Side-chain replacements in an antibody Fv directed at ZapC

A binder to this site on the cell division protein ZapC of Idiomarina loihiensis must cover nonpolar side chains on a helix and a strand while accommodating the charged groups, mostly acidic, around them. All structures and outcomes here are computed predictions, with no experimental measurement behind them.

Target sequence: MESESHWLWLFNTESGKLSVKLSDTDVFDTPYKPSQLVNIHFNEQMMDIEDATTFQIVSETLEAYPADKMPCAPQNAALNATAWCRFGRPQMPQSWHFQKSDISEWPLERRLCELNSGFDQGLFLILDTDDEFATCLLLSEGMQLSAIKSLRQYHVIKVTLNRLLPATVDLALSAQSNWGQQLA

Starting Fv: VH: QVQLVQSGAEVKKPGASVKLSCKASGYTFTEYYINWVRQAPGKGLEWIARIYPGSGSTYYNEKFKGRATLTADKSTSTAYMQLSSLRSEDTAVYFCARDTYAYWLKGYFDYWGQGTTVTVSS VL: DIVMTQSPSSLSASVGDRVTITCKASQGISSYVAWYQQKPGKAPKALIYSASTLQSGVPDRFTGSGSGTDFTLTISSLQPEDFADYFCQQHNSYPLTFGGGTKVEIK

The two are predicted to dock like this:
Amino acid sequence: MESESHWLWLFNTESGKLSVKLSDTDVFDTPYKPSQLVNIHFNEQMMDIEDATTFQIVSETLEAYPADKMPCAPQNAALNATAWCRFGRPQMPQSWHFQKSDISEWPLERRLCELNSGFDQGLFLILDTDDEFATCLLLSEGMQLSAIKSLRQYHVIKVTLNRLLPATVDLALSAQSNWGQQLA
Amino acid sequence: QVQLVQSGAEVKKPGASVKLSCKASGYTFTEYYINWVRQAPGKGLEWIARIYPGSGSTYYNEKFKGRATLTADKSTSTAYMQLSSLRSEDTAVYFCARDTYAYWLKGYFDYWGQGTTVTVSS
Amino acid sequence: DIVMTQSPSSLSASVGDRVTITCKASQGISSYVAWYQQKPGKAPKALIYSASTLQSGVPDRFTGSGSGTDFTLTISSLQPEDFADYFCQQHNSYPLTFGGGTKVEIK
């Protein structure tokens, strides 16, 4: 895709909207409010090489999954992920919404995870990890967190690693591979 | 402007330990991973381990687990690797390398130290 | 462990030639490939990451391509300073692993 070389970050100071100008006629709006963002003191700003590379590799990662297994358009997820990686405000953990797992470390290659609130289990893209926490972007269309609270698609939440579950789409693909190897 | 400056050459006998240093400058030391990679004479590159100096968290190649120990001193912006129970096969040039900041691009080394030669001989 | 099989192990070329080096991963690694240049007695120098993204300060005669398992580094017009060893490296998963290297000799 040659589109990244011409893309611009847009920030409308009146509406507080962060967007990507993809072409003269095509603008992609992120769902993030100014209170969730940092470094937004611009009207237009060129997408730099690291932004473009992040978009490309996130898109390719998600496009490797069968389309019927993904609850989102890979390009839309990648645009929002790139925006958050560049402009997202560091978050406080909100692990109390989610059930614990036995996970204490997370493999580098595992870019998707699931979180289970007890009400719902959502598919997430991992935007960042350190040794204690993961910053996760919801790919599912929505996720109920409690009786009265939900998380909307592409919104971001930070949790301790012991809340992460392997993504069902990765387990299914791994099981298919291992099952075929074992039977052969 | 980013620089990784490594300690000088070492000559060791089998069974000894060595501790190598890597002093970082030109960036915020605690925000990037430091990796250790070695190259035996006439051979390819082999990844040993990485450390996150901000927390001290480490991850080791299974081949080196139990022999390699990574530490970091935030006050001097210096990463260390200790390799114990040295054998002749450990003769190599040892490099430290900085891992890129961007999470999705992690595991790529944008800056390297000059290398430290470790020779293990009886 | 992901094995990176690099070819050729050596090649000879003239200044101005187009040089192509290939690297094959033992399993799919998306675009998680970096390329390094190493001159004798020196540390590796980063050229390319994420298969095709050029490191700052690297001449645009270096291009990377590929996705999945098959990757290529191309030098479009070989220069005298390009005499070196070249390594691919996967950065998809731990342990991080390198190709065996390609020695480029200028005649």

Binder residues are marked HC (heavy chain) or LC (light chain), and unmarked residues belong to ZapC. Numbering is sequential along each chain. Initially, HC Tyr103 and HC Trp104 of CDR-H3 cover the strand from Leu125 to Thr129, with the tryptophan also reaching Ile57, Val58, Thr61 and Arg111.

Mutant 1 puts proline in place of HC Tyr101, which has no steady contact, and phenylalanine in place of HC Leu105, which rests on Thr53. Predicted binding is greatly reduced, and the starting design remains the running best. The model cannot place this Fv reliably, so backbone restriction and crowding at the helix are only possible explanations.

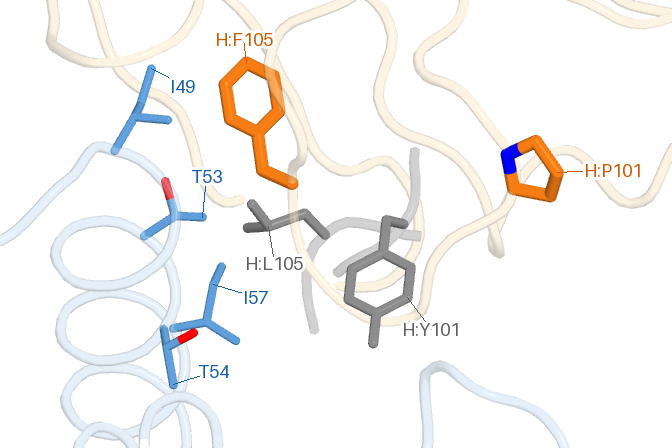
The replacements HC Phe105 and HC Pro101 with Ile49, Thr53, Thr54 and Ile57, showing old side chains in gray, new ones in orange and target residues in blue. In every panel, a dashed line is a polar contact in that particular model; a bond that most other predictions lack is treated as absent in the text.

Mutant 2 has histidine in place of LC Ser31, which hydrogen-bonds to Glu60, and tryptophan in place of LC Ser50, which grazes Thr53 and Ile57. It is predicted to bind worse and is dropped. Histidine keeps the hydrogen bond and tryptophan lies against Ile57, but LC Tyr32 loses Ile57, and HC Trp104 loses Thr61 and its hydrogen bond to the Ile126 backbone. The added bulk may disturb neighboring packing, outweighing new hydrogen bonds elsewhere.

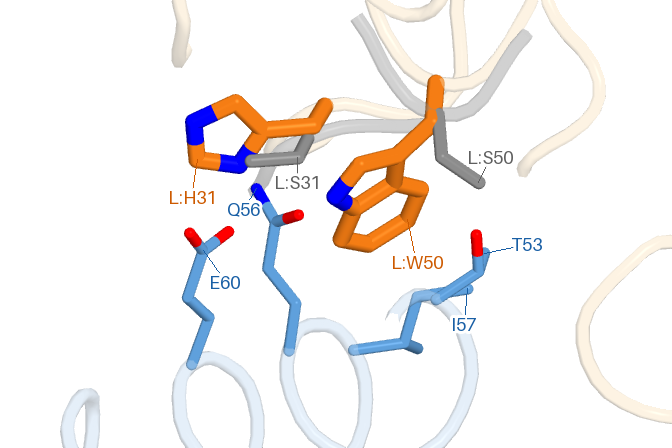
The replacements LC Trp50 and LC His31 with Thr53, Gln56, Ile57 and Glu60.

Mutant 3 carries arginine in place of HC Thr100 and proline in place of HC Tyr101; neither old residue touches ZapC steadily. Predicted binding is improved, making this the running best. Arginine forms a salt bridge with Glu50, while proline makes no steady contact but may stiffen the loop. Either could be responsible. Since proline is tolerated here, phenylalanine becomes the likelier problem in mutant 1.

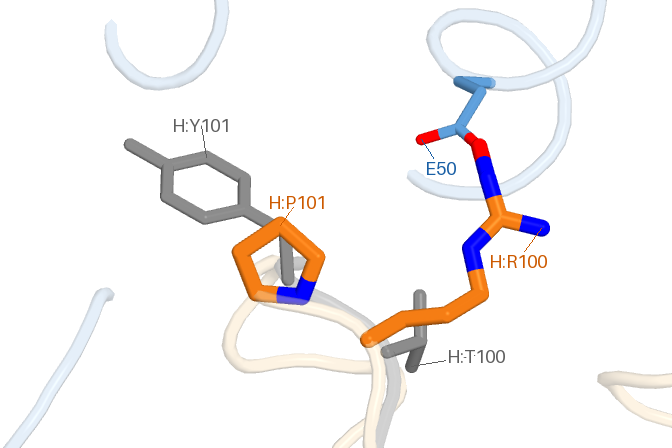
The replacements HC Arg100 and HC Pro101 with Glu50.

Mutant 4 combines threonine in place of HC Arg100, the partner of Glu50; tyrosine in place of LC His91, which brushes Leu108 and Arg111; and arginine in place of LC Ser93, which lies against Glu109. By the model, it is far less likely to bind, and it is discarded. No dependable arrangement emerges to show which replacement matters.

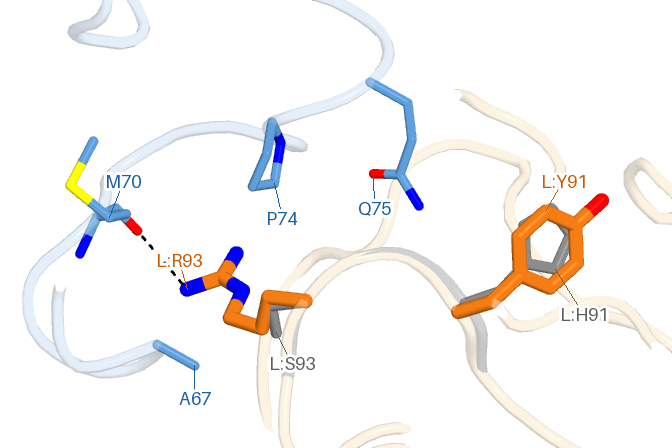
The replacements LC Arg93 and LC Tyr91 with Ala67, Met70, Pro74 and Gln75, the old binder superimposed on the new pose.

Mutant 5 also puts threonine in place of the salt-bridging HC Arg100. It adds asparagine in place of LC Ser31, the partner of Glu60, and isoleucine in place of LC Thr53, which touches Ile49 and hydrogen-bonds to the target's own Thr53. Predicted binding is sharply reduced, so the running best stands. Isoleucine lacks the hydroxyl for that bond, which may contribute, but the complex is too uncertain to interpret.

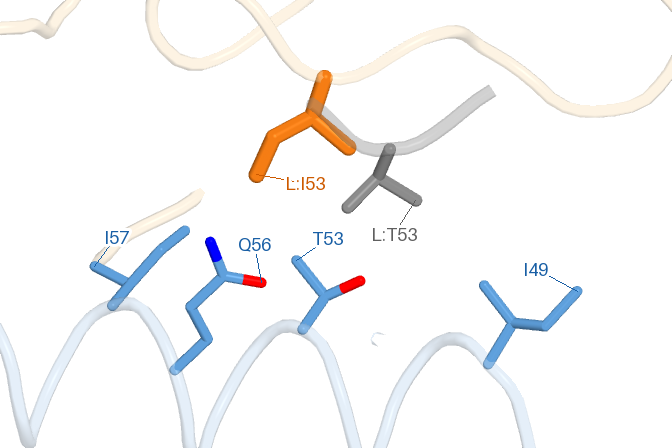
The replacement LC Ile53 with target Ile49, Thr53, Gln56 and Ile57.

Mutant 6 has only isoleucine in place of LC Tyr32, which lies against Ile57 and Arg111 and hydrogen-bonds to Thr61 and Arg111. It is predicted to bind worse, and tyrosine stays. Isoleucine retains just the Ile57 contact, suggesting that nonpolar bulk cannot substitute for a flat ring and a hydroxyl beside the arginine.

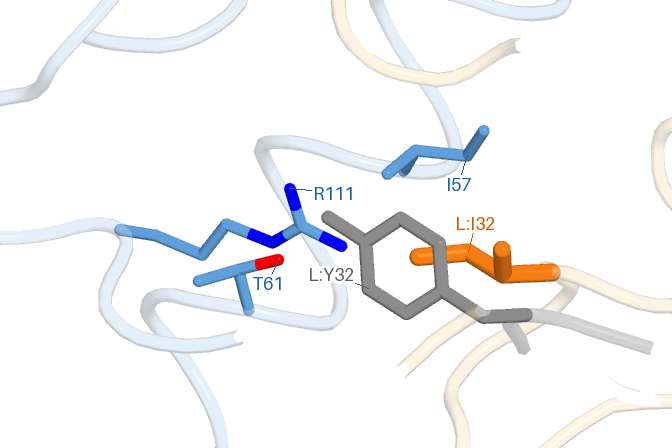
The replacement LC Ile32 with Ile57, Thr61 and Arg111.

Mutant 7 has only leucine in place of HC Arg100, which pairs with Glu50. It is predicted to bind better and becomes the running best. Leucine makes no steady contact, and HC Ser55 loses a hydrogen bond to Asp131, so the contacts do not explain the gain. A salt bridge from this position appears dispensable.

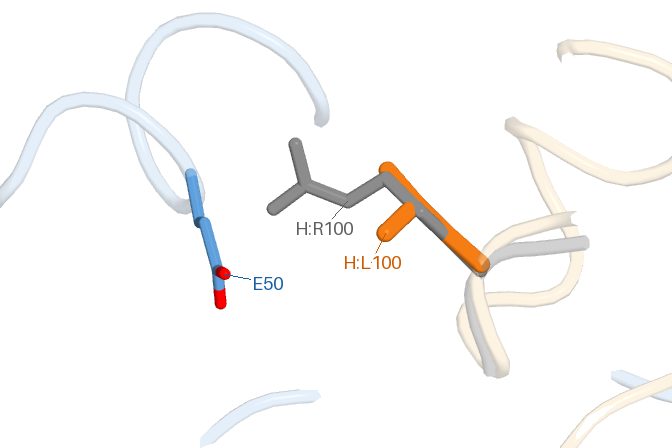
The replacement HC Leu100 with Glu50.

Mutant 8 introduces serine in place of HC Ala102, which has no consistent target partner. Predicted binding is improved, and serine is carried forward. It merely grazes Thr54, but HC Tyr103 gains hydrogen bonds to the Leu108 backbone and, through its own backbone, to Arg111, while HC Trp104 regains Thr61. Although hydrogen bonds are lost elsewhere, serine may help seat its aromatic neighbors.

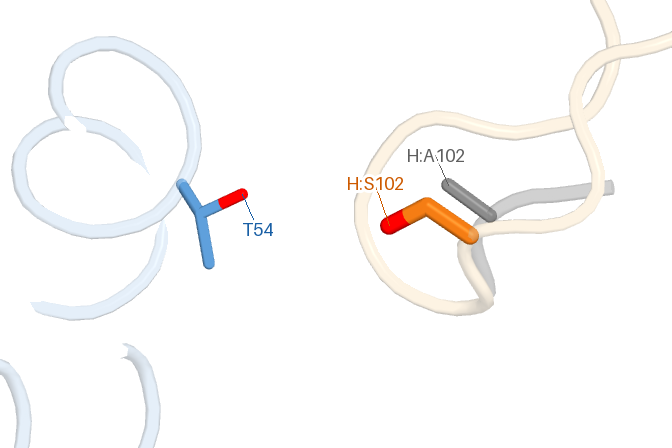
The replacement HC Ser102 with Thr54.

Mutant 9 has threonine in place of HC Leu100, alanine in place of HC Ser102 and tyrosine in place of HC Lys106. In the running best, the leucine lightly touches Glu50, the serine Thr54, and the lysine Leu108 and Thr129. The mutant is predicted to bind far worse and is set aside. Its placement is unreliable, leaving open whether the reversions or the new ring are at fault.

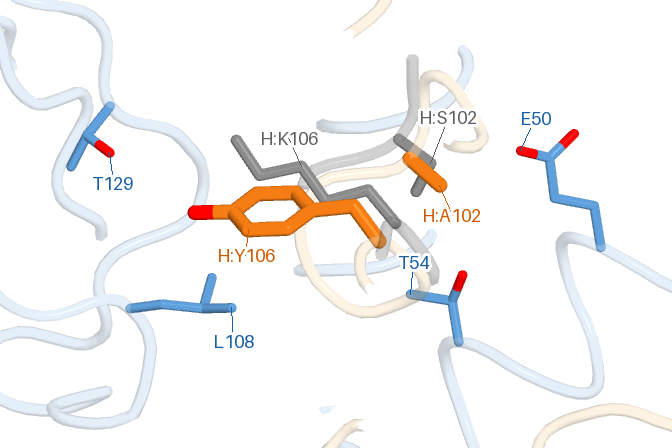
The replacements HC Tyr106 and HC Ala102 with Glu50, Thr54, Leu108 and Thr129.

Mutant 10 repeats threonine in place of HC Leu100 and alanine in place of HC Ser102, beside Glu50 and Thr54. It adds alanine in place of LC Ser50, which skims Thr53 and Ile57, and tryptophan in place of LC Tyr94, which rests on Leu108. Predicted binding is slightly improved, and all four are kept. The reverted residues make no steady contact, and both light-chain positions keep their partners, so the gain has no clear structural cause. Tolerance of the reversions points to HC Tyr106 as the likely liability in mutant 9.

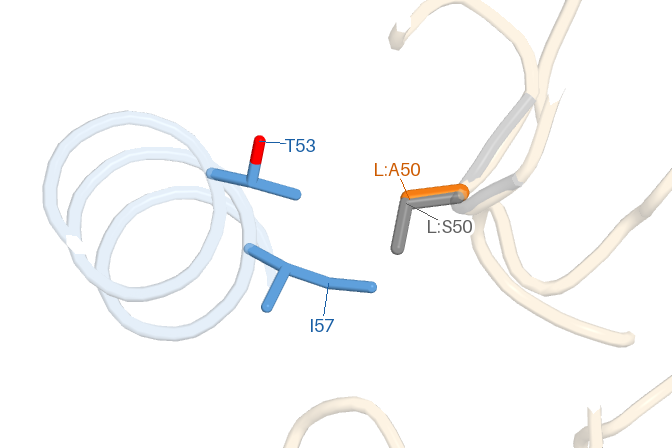
The replacement LC Ala50 with Thr53 and Ile57.

Mutant 11 puts tyrosine in place of LC Ser31, bonded to Glu60; tryptophan in place of LC Tyr32, against Ile57 and Arg111; and tryptophan in place of LC His91, at the edge of Leu108. The model finds it much less likely to bind, and none is retained. There is no trustworthy complex to inspect, but three enlarged side chains plausibly overfill the interface.

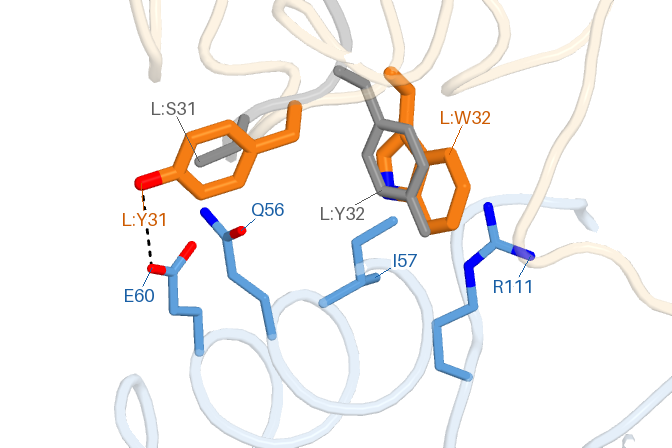
The replacements LC Trp32 and LC Tyr31 with Gln56, Ile57, Glu60 and Arg111.

Mutant 12 has serine in place of both HC Glu31, which lacks steady contact, and LC Ala50, which brushes Thr53 and Ile57. Predicted binding is greatly reduced, leaving the running best unchanged. Both positions keep their contact patterns, but HC Tyr103 loses its hold on Arg111 and Thr129. That loss may outweigh gains such as a salt bridge from HC Lys106 to Asp128, although neither replacement can be singled out.

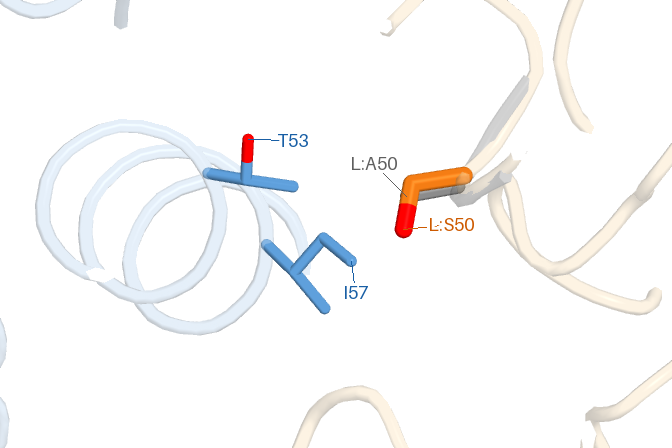
The replacement LC Ser50 with Thr53 and Ile57.

Mutant 13 carries lysine in place of HC Ala102, which has no steady partner, with arginine in place of HC Lys106 and tyrosine in place of LC Trp94, where both old residues touch Leu108. It is predicted to bind better and becomes the running best. HC Lys102 lies along Glu50 and forms a salt bridge with it, HC Arg106 forms another with Asp128, and LC Tyr94 keeps Leu108. Complementing both carboxylates probably helps, though no replacement is tested alone.

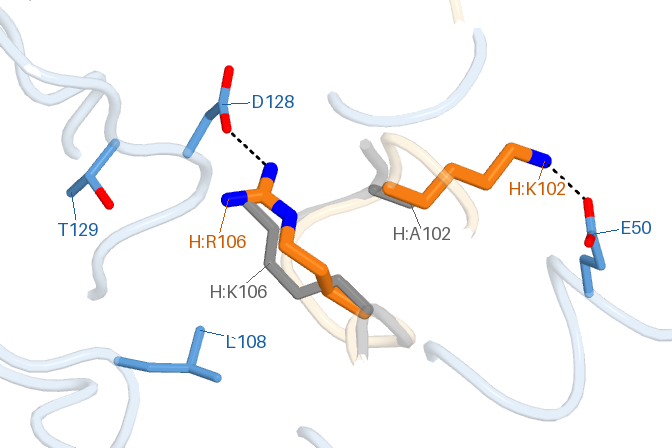
The replacements HC Arg106 and HC Lys102 with Glu50, Leu108, Asp128 and Thr129.

Mutant 14 puts glycine in place of HC Lys102, paired with Glu50; lysine in place of HC Arg106, paired with Asp128; and serine in place of LC Ala50, which grazes Thr53 and Ile57. Predicted binding is strongly reduced, and the mutant is rejected. Both salt bridges disappear: glycine makes no steady contact and lysine returns to Leu108, while serine keeps the faint helix contacts. The lost charge pairs are a likely cause, but glycine's flexibility or the serine, shared with mutant 12, may contribute.

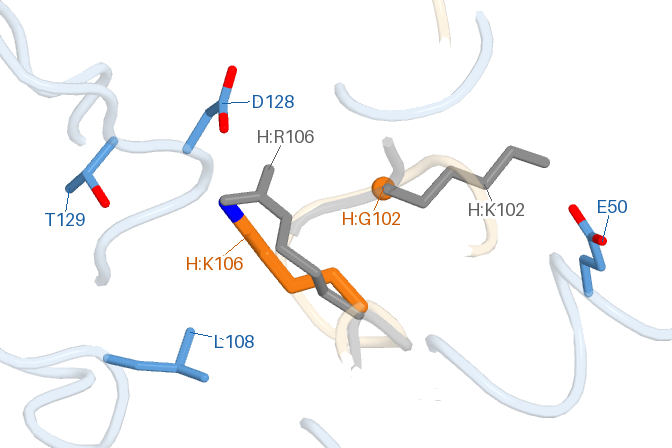
The replacements HC Lys106 and HC Gly102 with Glu50, Leu108, Asp128 and Thr129.

Mutant 13 is the best overall, with a confidently modelled interface and far better predicted binding than the start. It differs from the start by HC Pro101, HC Lys102, HC Arg106 and LC Ala50.

Final Fv: VH: QVQLVQSGAEVKKPGASVKLSCKASGYTFTEYYINWVRQAPGKGLEWIARIYPGSGSTYYNEKFKGRATLTADKSTSTAYMQLSSLRSEDTAVYFCARDTPKYWLRGYFDYWGQGTTVTVSS VL: DIVMTQSPSSLSASVGDRVTITCKASQGISSYVAWYQQKPGKAPKALIYAASTLQSGVPDRFTGSGSGTDFTLTISSLQPEDFADYFCQQHNSYPLTFGGGTKVEIK

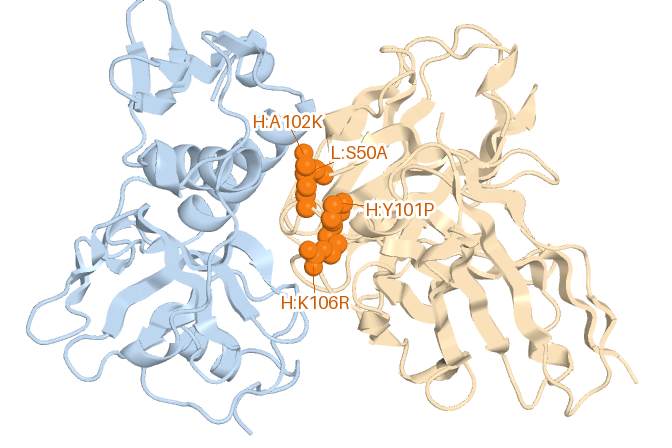
The final complex, with ZapC in pale blue, the Fv in pale orange and side chains that differ from the start as orange spheres.

The predictions favor an aromatic center, with HC Tyr103 along the strand, HC Trp104 between strand and helix, and LC Tyr32 against Ile57 and Arg111. Only the last is tested by replacement. Around it, they favor long basic side chains at HC 102 and HC 106, reaching Glu50 and Asp128, whereas HC 100 needs no charge. Small hydroxyl residues supply hydrogen bonds, from HC Ser57 to Asp131, LC Ser31 to Glu60 and LC Thr53 to target Thr53, and either tyrosine or tryptophan at LC 94 covers Leu108. On evidence from combined replacements only, the predictions also favor keeping HC Pro101 and LC Ala50, and avoiding aromatics at HC 105 and HC 106 and added bulk at LC 31, LC 32, LC 50 and LC 91.